The starting design is an 84-residue minibinder that lays two helices against its target, a Bet v I/major latex protein domain-containing protein.

Target sequence: MGVKSFFHELKAKVSPSRLFKALITDAPNVVPKFAPLPIKSIDISGGGAVHAGCIMKTNFEDGTHMKYKMDAIDIENNTCKYTLIEGALLGDKVEKIVYDVKFEASNDGGCVIKQTCEYHTKGDVELNEEEIKEQSLGAFKACDQYLIANPHVCA

Starting design: VTEEERSTALQLSFVSKQHVERHLKALREATDLGKRARIIKFLRKVGARMRKFALKLLPDDARKFTGVVDAMEAELDAAEAADS

Predicted complex (target, then binder):
């Protein structure tokens, strides 16, 4: 059992609150529109709004899924902590990935997204930090571009 | 193609590649023909998207990711032939 952490920043053009809403609180409605993989649905356990302790299950069109547990959420400050507990990104050698994400205002009206990801591995596993960076930031970049192109979404 | 467009395409290509690898594993483990067909259809869509991403990449990266798609599609073709 090993634990390895990585920190990444992304400068985005859209405001923190719009990004947080699209990626986190309104994810079931918005994420399928920009995700790189075909998503059938995103389900929130209990059927209500995103909240601490809920399970967010992403169902892909091929019947596979990913599950995230929302460990903590602070809508007022646009921060959250969530754990990937099941799904494709884990593979055989990673037990879970814990994400701590902060959406902070930048001077130009955009956002600096700050993410720490903590990989919990099954033994001594070699992890490629550059690949992890590219994989971690892809969804955020896609969301930013989608919101720029669709100014009414999460306005 | 702008630098931002190239950077976005590269990051989406890496995300897609990791998911291709996992979904191919799911295909190999699946025994239900309906499930196998759904995974194959899904991966062909992902491959098509990855080829579009590759159009925005520098030549070395484009060759890398089109190679990933080519290998995936060969496996899908073999799986379809076996399932027919």
């Amino acid at each position: 059992m090993g634990v390895k952490s990585f920190f990444h920043e992304l400068k985005a053009k859209v405001s923190p609150s719009r990004l947080f809403k699209a990626l986190i609180t309104d994810a079931p409605n918005v994420v399928p529109k920009f995700a790189p993989l075909p998503i059938k649905s995103i389900d929130i356990s209990g059927g209500g709004a995103v909240h601490a302790g809920c399970i967010m299950k992403t169902n892909f069109e091929d019947g596979t899924h990913m599950k995230y547990k929302m460990d903590a959420i602070d809508i007022e400050n646009n921060t959250c902590k969530y754990t990937l507990i099941e799904g494709a990104l884990l593979g055989d050698k990673v037990e879970k990935i814990v994400y701590d994400v902060k959406f902070e205002a930048s001077n130009d009206g955009g956002c600096v997204i700050k993410q720490t990801c903590e990989y919990h591995t099954k033994g001594d596993v070699e992890l490629n930090e550059e690949e992890i960076k590219e994989q971690s930031l892809g969804a955020f970049k896609a969301c930013d571009q989608y919101l720029i192109a669709n100014p009414h979404v999460c306005a | 193609v702008t630098e931002e467009e190239r950077s976005t395409a590269l990051q989406l290509s890496f995300v897609s590649k990791q998911h291709v690898e996992r979904h191919l594993k799911a295909l190999r483990e699946a025994t239900d023909l309906g499930k196998r067909a759904r995974i194959i259809k899904f991966l062909r869509k992902v491959g098509a998207r990855m080829r579009k991403f590759a159009l925005k990449l520098l030549p070395d990266d484009a060759r890398k990711f089109t190679g990933v798609v080519d290998a995936m599609e060969a496996e899908l073709d073999a799986a379809e032939a076996a399932d027919s």

The binder's first helix runs along the target's helical stretch from Glu131 to Lys141 and continues toward Ala88, Leu89 and Asp92. Its second helix covers the target loops around Pro36 to Pro38 and Glu61 to Asp62. All structures and effects on binding described here are computational predictions, not measurements. Each design is made from the template, meaning the best design so far, and is compared with it.

In the binder's second helix, Ile39 rests against the target's Asp62. After the I39N mutation, does predicted binding go down? No, it stays level, and the template is kept. Asn39 only grazes Asp62, while contacts appear elsewhere, including binder Leu12 with target Ala142 and binder Phe53 with target Pro36. The isoleucine's packing seems dispensable in this design.

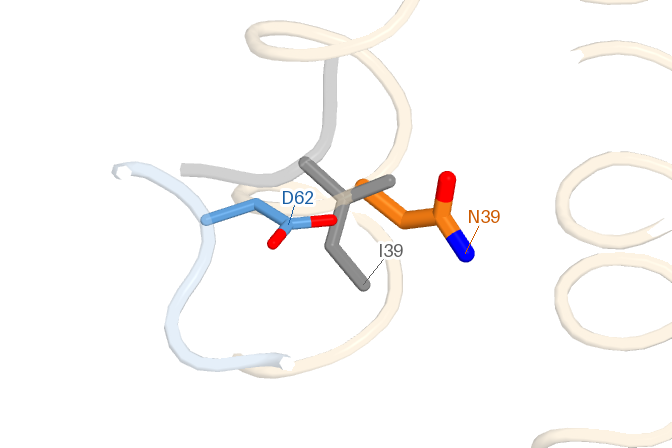
I39N beside target Asp62, with the old side chain in gray, the new one in orange and the target in blue. These views use one predicted model apiece and draw its polar contacts as dashes; only those that persist from model to model count as bonds in the text.

Glu4, near the start of the binder's first helix, just brushes the target's Gln145. Would the charge reversal E4K be a gain or a loss for binding? A predicted loss, so Glu4 stays. The variant cannot be placed reliably on the target, which leaves no new contacts to read. One possibility is that a positive side chain is unwelcome near the target's Lys141.

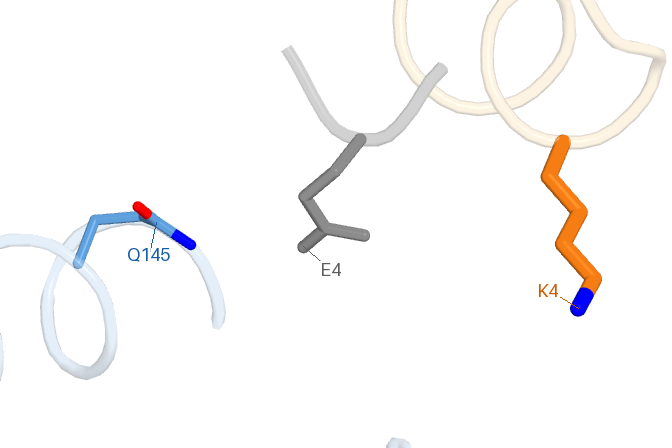
E4K laid onto the template's pose, with target Gln145.

His19 in the binder's first helix lies against the target's Leu37 and Leu89. Is there any binding benefit from H19Y? No benefit and no harm are predicted, and the template stands. Tyr19 keeps Leu37 but lets go of Leu89, while binder Gln11, Leu12 and Val46 pick up packing elsewhere. These changes may roughly cancel.

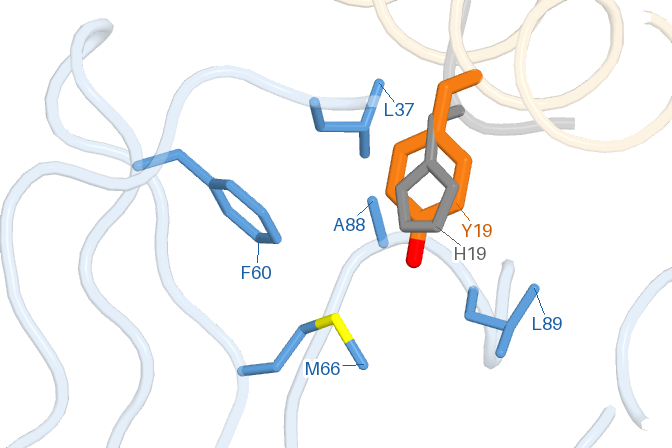
H19Y among target Leu37, Phe60, Met66, Ala88 and Leu89.

From the second helix, binder Phe42 nestles among the target's Leu37, Pro38, Phe60, Glu61 and Asp62. Does F42K weaken or strengthen the binder's grip? It weakens the modelled grip and is not kept. No dependable bound arrangement emerges. Lysine might seem to suit the acidic neighbors, but a flexible, charged chain probably cannot replace a ring against leucine, proline and phenylalanine.

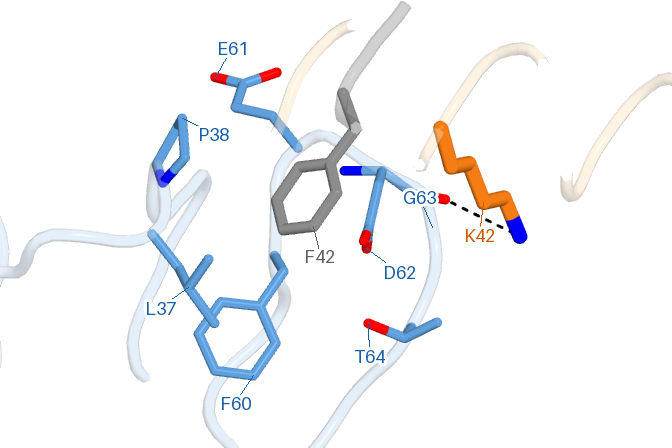
F42K with target Leu37, Pro38 and Phe60 through Thr64.

Leu10, in the binder's first helix, has no consistent contact with the target. What does L10N do to the strength of the complex? It is predicted to weaken it, so leucine remains. The variant's placement is uncertain, and contacts do not explain the result. Asparagine favors helices less than leucine does, so it may unsettle the helix that presents neighboring side chains.

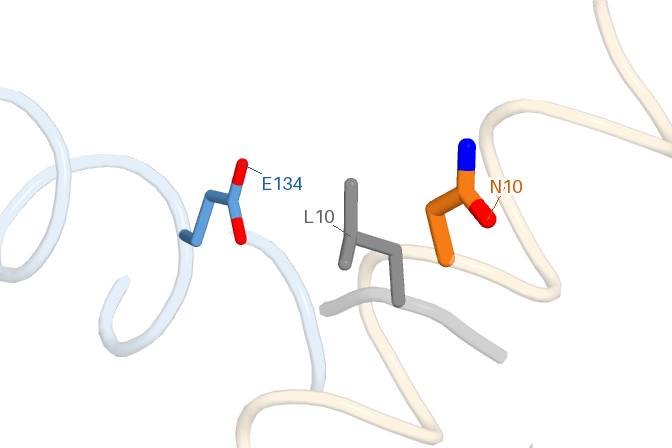
L10N near target Glu134.

In the first helix, binder Phe14 lies on the target's Glu131 and Glu134, while binder His23 hydrogen bonds to target Asp62 and touches Thr64. After F14L+H23V, does predicted binding drop? No, it holds about level, and neither mutation is carried forward. Leu14 retains only Glu134, and Val23 hardly reaches Asp62. Binder Gln11 loses its hydrogen bond to target Glu134, and binder Lys25 its salt bridge to target Asp92. New contacts from binder Leu12 and Arg49 may compensate, but the two mutations cannot be judged separately.

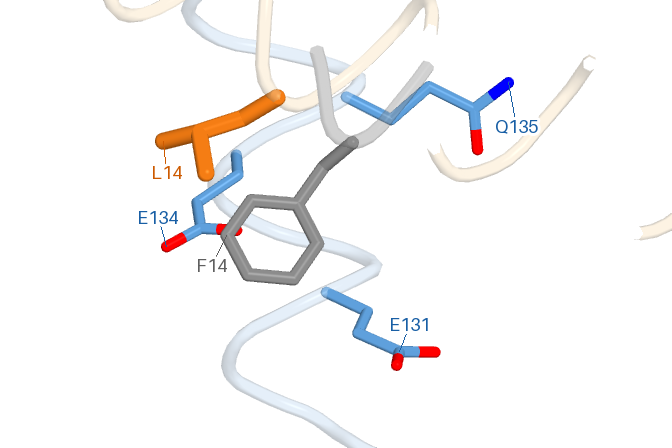
F14L with target Glu131, Glu134 and Gln135.

Binder Phe42 spans the target's Leu37, Pro38 and Phe60 to Asp62. Would F42Y, which keeps the ring and adds a hydroxyl, be a gain or a loss? A computed loss, and the template is unchanged. There is no trustworthy pose to inspect. Taken with the lysine result, this suggests that the site prefers a wholly nonpolar side chain, perhaps because a hydroxyl finds neither room nor a partner.

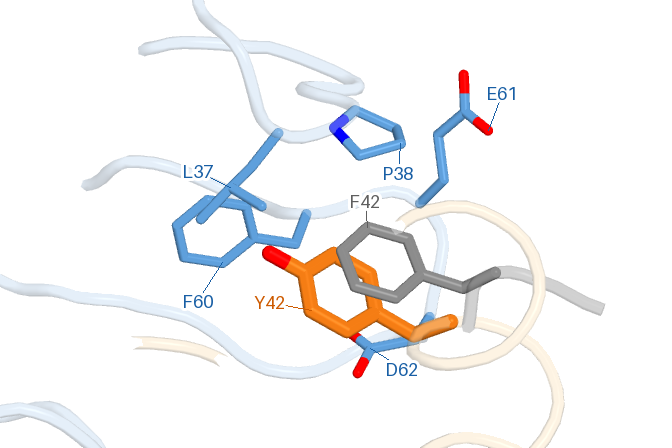
F42Y among target Leu37, Pro38, Phe60, Glu61 and Asp62.

Arg22 in the binder's first helix leans on the target's Ala88. Does R22A bring any binding benefit? Yes, a large predicted benefit, and this design becomes the template. Ala22 sits against both Ala88 and Leu89 of the target, and binder Phe53 now meets target Pro36. A small, helix-favoring methyl group probably fits this nonpolar patch more snugly than a long, charged side chain that had no salt bridge to the target.

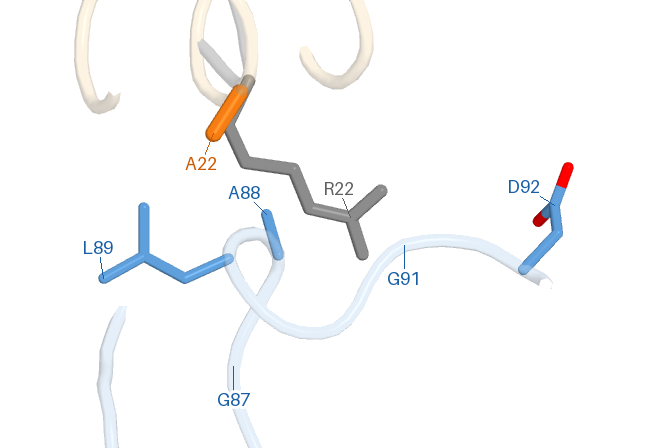
R22A with target Gly87, Ala88, Leu89, Gly91 and Asp92.

In this template, binder Ile39 still touches the target's acidic Asp62. Does I39K weaken or strengthen the grip? It greatly weakens the predicted grip and is set aside. Lys39 does form a salt bridge with Asp62, but binder His23 loses its hydrogen bond to that residue and its packing against target Phe60 and Thr64. The lysine may displace the histidine, so that the new charge pair costs more than it brings.

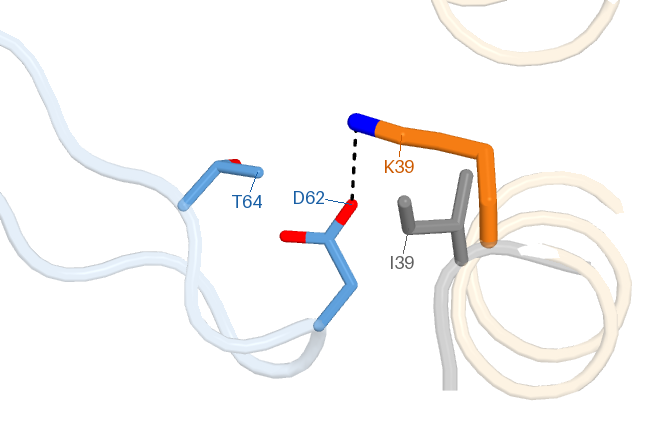
I39K beside target Asp62 and Thr64.

The ring of binder Phe14 covers Glu131 and Glu134 on the target helix. What does F14V do to the strength of the complex? The computed complex is weaker, so the template stays. Val14 reaches only Glu134, and other packing disappears, including binder Val15 with target Pro36 and binder Gln18 with target Leu89. Leucine also gave up Glu131 in a design that held level, so valine's shorter, beta-branched shape, less suited to a helix, may be what matters.

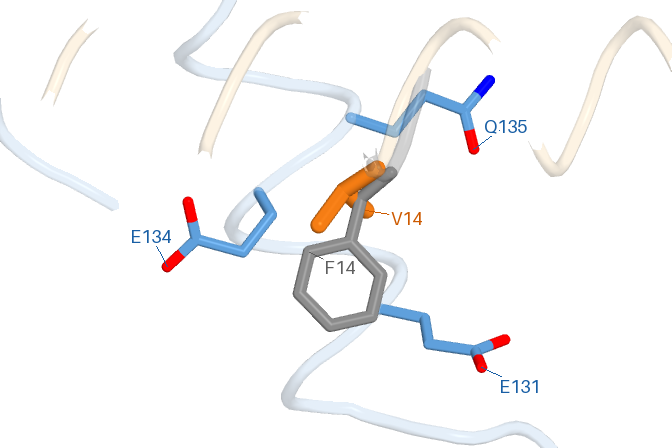
F14V with target Glu131, Glu134 and Gln135.

The target glutamates beneath binder Phe14 are negatively charged, and arginine is positive. After the F14R mutation, does predicted binding go down? Yes, it falls steeply, and the mutation is dropped. Arg14 makes a salt bridge with target Glu134 but leaves Glu131. Binder Gln18, His23 and Ile39 lose their packing against target Leu89, Phe60 and Asp62, respectively. An exposed charge pair, competing with water, probably cannot repay this wider loosening.

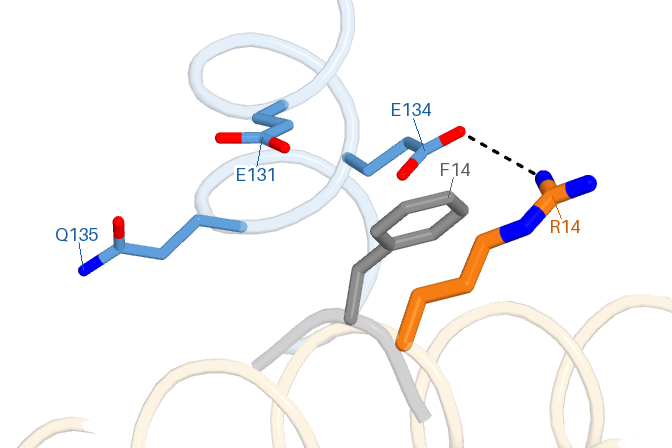
F14R facing target Glu131, Glu134 and Gln135.

In the current template, binder Glu4 forms salt bridges with the target's Lys13 and Lys141 but also sits near its like-charged Asp144. Binder Phe14 still rests on target Glu131 and Glu134. Would E4N+F14Y be a gain or a loss? A predicted gain, and both mutations enter the template. Asn4 hydrogen bonds to Lys141, Tyr14 keeps both glutamates, and binder His19 gains target Met66. Neutral asparagine may relieve repulsion without placing a positive charge near the lysines, while tyrosine may suit the polar surface. Neither mutation can be credited alone.

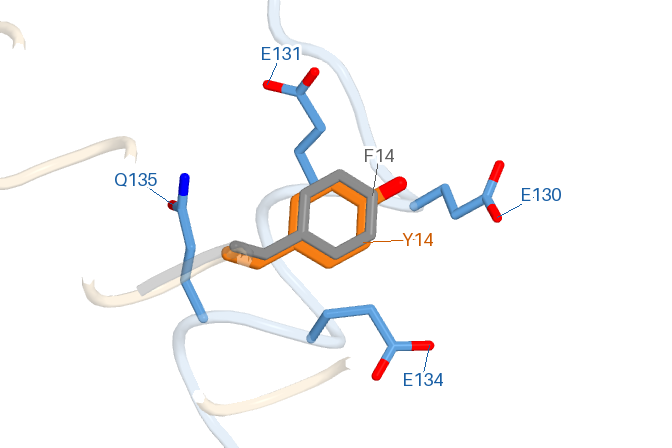
F14Y with target Glu130, Glu131, Glu134 and Gln135.

Binder His19 is now surrounded by the target's Leu37, Phe60, Met66 and Leu89. Is there any binding benefit from H19Y on this template? None. It is a major predicted liability, and histidine stays. Tyr19 touches the same residues, and binder Phe42 loses target Glu61, which hardly explains so large an effect. Since the same mutation was neutral in the starting design, the site may now be too tightly enclosed for the larger ring.

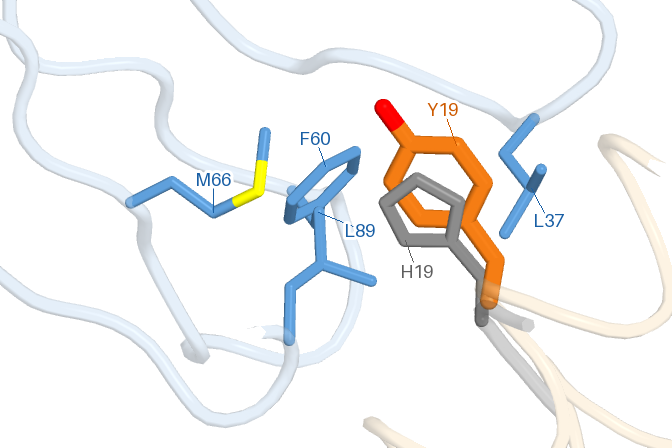
H19Y among target Leu37, Phe60, Met66 and Leu89.

Gln11 in the binder's first helix lies along the target's Glu134, Leu137, Gly138 and Lys141. Does Q11S weaken or strengthen the grip? It strengthens the modelled grip and joins the template. Ser11 hydrogen bonds to both Glu134 and Lys141. Binder Leu12 gains target Gly138, binder Val46 gains target Pro38, and binder Arg49 bonds to the backbone of target Ala35. The shorter side chain probably lets the helices settle together while its hydroxyl serves both charged neighbors.

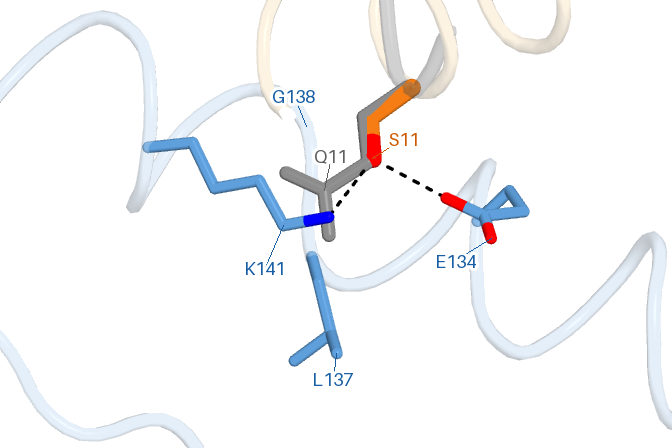
Q11S with target Glu134, Leu137, Gly138 and Lys141.

From the second helix, binder Arg49 hydrogen bonds to the target backbone at Ala35 and Pro36 and lies against Pro38. What does R49N do to the strength of the complex? Nothing notable is predicted, and the template keeps arginine. Asn49 holds only the bond to Pro36, and binder Val46 slips off Pro38. The remaining backbone bond may be enough, or this position may simply contribute little.

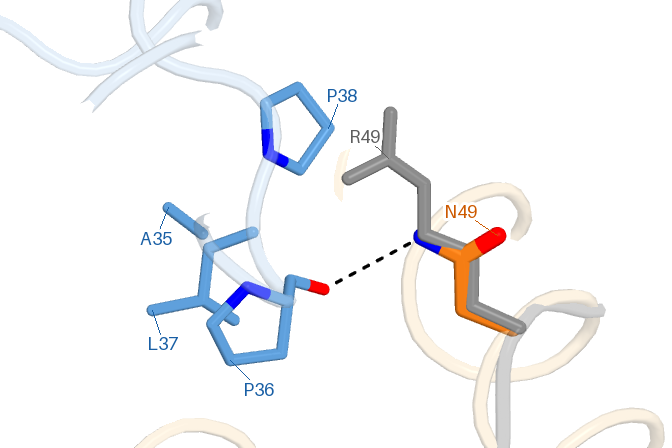
R49N beside target Ala35, Pro36, Leu37 and Pro38.

Gln18, within the binder's first helix, touches the target's Leu89 and hydrogen bonds to its Gln135. After Q18P, does computed binding decline? No, it stays about the same, and Gln18 is retained. Pro18 keeps Leu89, and a backbone hydrogen bond appears between binder Tyr14 and target Gln135. Binder His19 shifts from target Leu89 to Ala88. Proline usually strains a helix, so the rearranged contacts may be offsetting that cost.

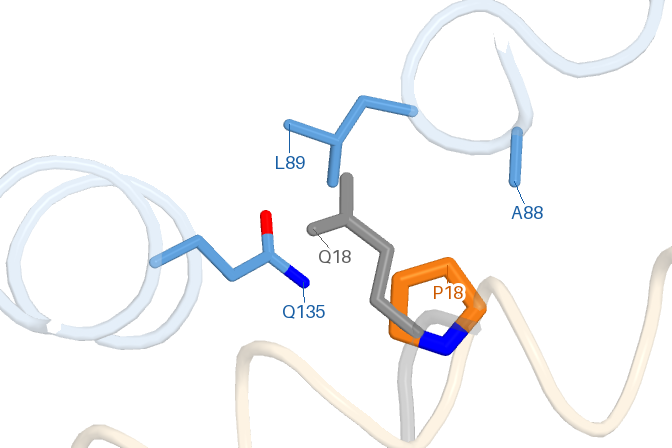
Q18P with target Ala88, Leu89 and Gln135.

On the second helix, binder Ile39 meets the target's Asp62, and binder Val46 meets its Leu37 and Pro38. Would I39L+V46I be a gain or a loss? A predicted loss, so neither is adopted. Leu39 still touches Asp62, but Ile46 keeps only Leu37, and binder Phe42 loses target Glu61. Even modest changes of shape on either side of Phe42 may disturb its seating, though either mutation could be responsible.

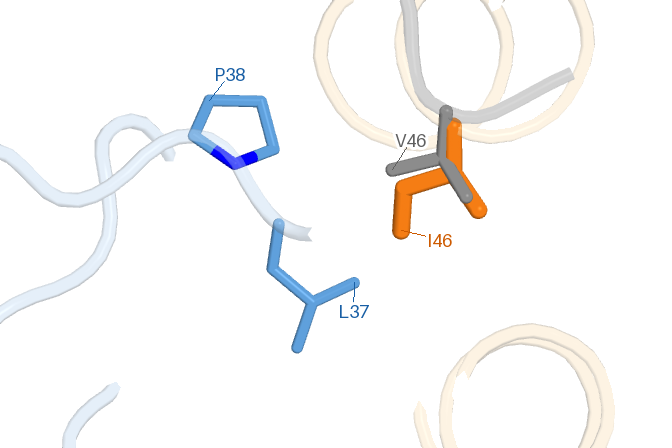
V46I beside target Leu37 and Pro38.

The best design overall carries E4N+Q11S+F14Y+R22A. It is predicted to bind far better than the starting design, and its interface is modelled with confidence.

Final design: VTENERSTALSLSYVSKQHVEAHLKALREATDLGKRARIIKFLRKVGARMRKFALKLLPDDARKFTGVVDAMEAELDAAEAADS

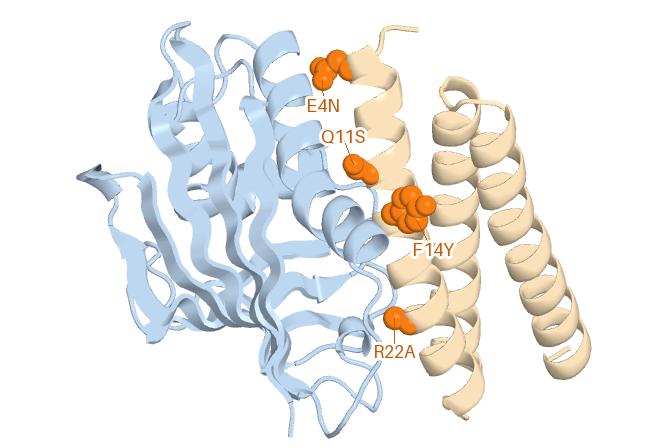
The final complex, with the target in pale blue, the binder in pale orange and the side chains that differ from the start as orange spheres.

For this target, the predictions favor small side chains at two places on the binder's first helix: alanine at 22 against the target's Ala88 and Leu89, and serine at 11 between its Glu134 and Lys141. They also favor an aromatic ring at binder position 14 over target Glu131 and Glu134, with tyrosine there and a neutral asparagine at 4 supported only as a pair. The binder's Phe42 and His19 appear to anchor the nonpolar patch around target Leu37 and Phe60. Binder Ile39 and Val46 flank Phe42, and binder His23 bonds to target Asp62. Binder positions 18 and 49 look more forgiving.

The predictions disfavor lysine at binder positions 4, 39 and 42, arginine or valine at 14, asparagine at 10, tyrosine at 42, and tyrosine at 19 once that site is closely packed. Above all, they favor a close fit over added charge pairs, since the salt bridges introduced to target Asp62 and Glu134 each come with lost packing elsewhere and much weaker expected binding.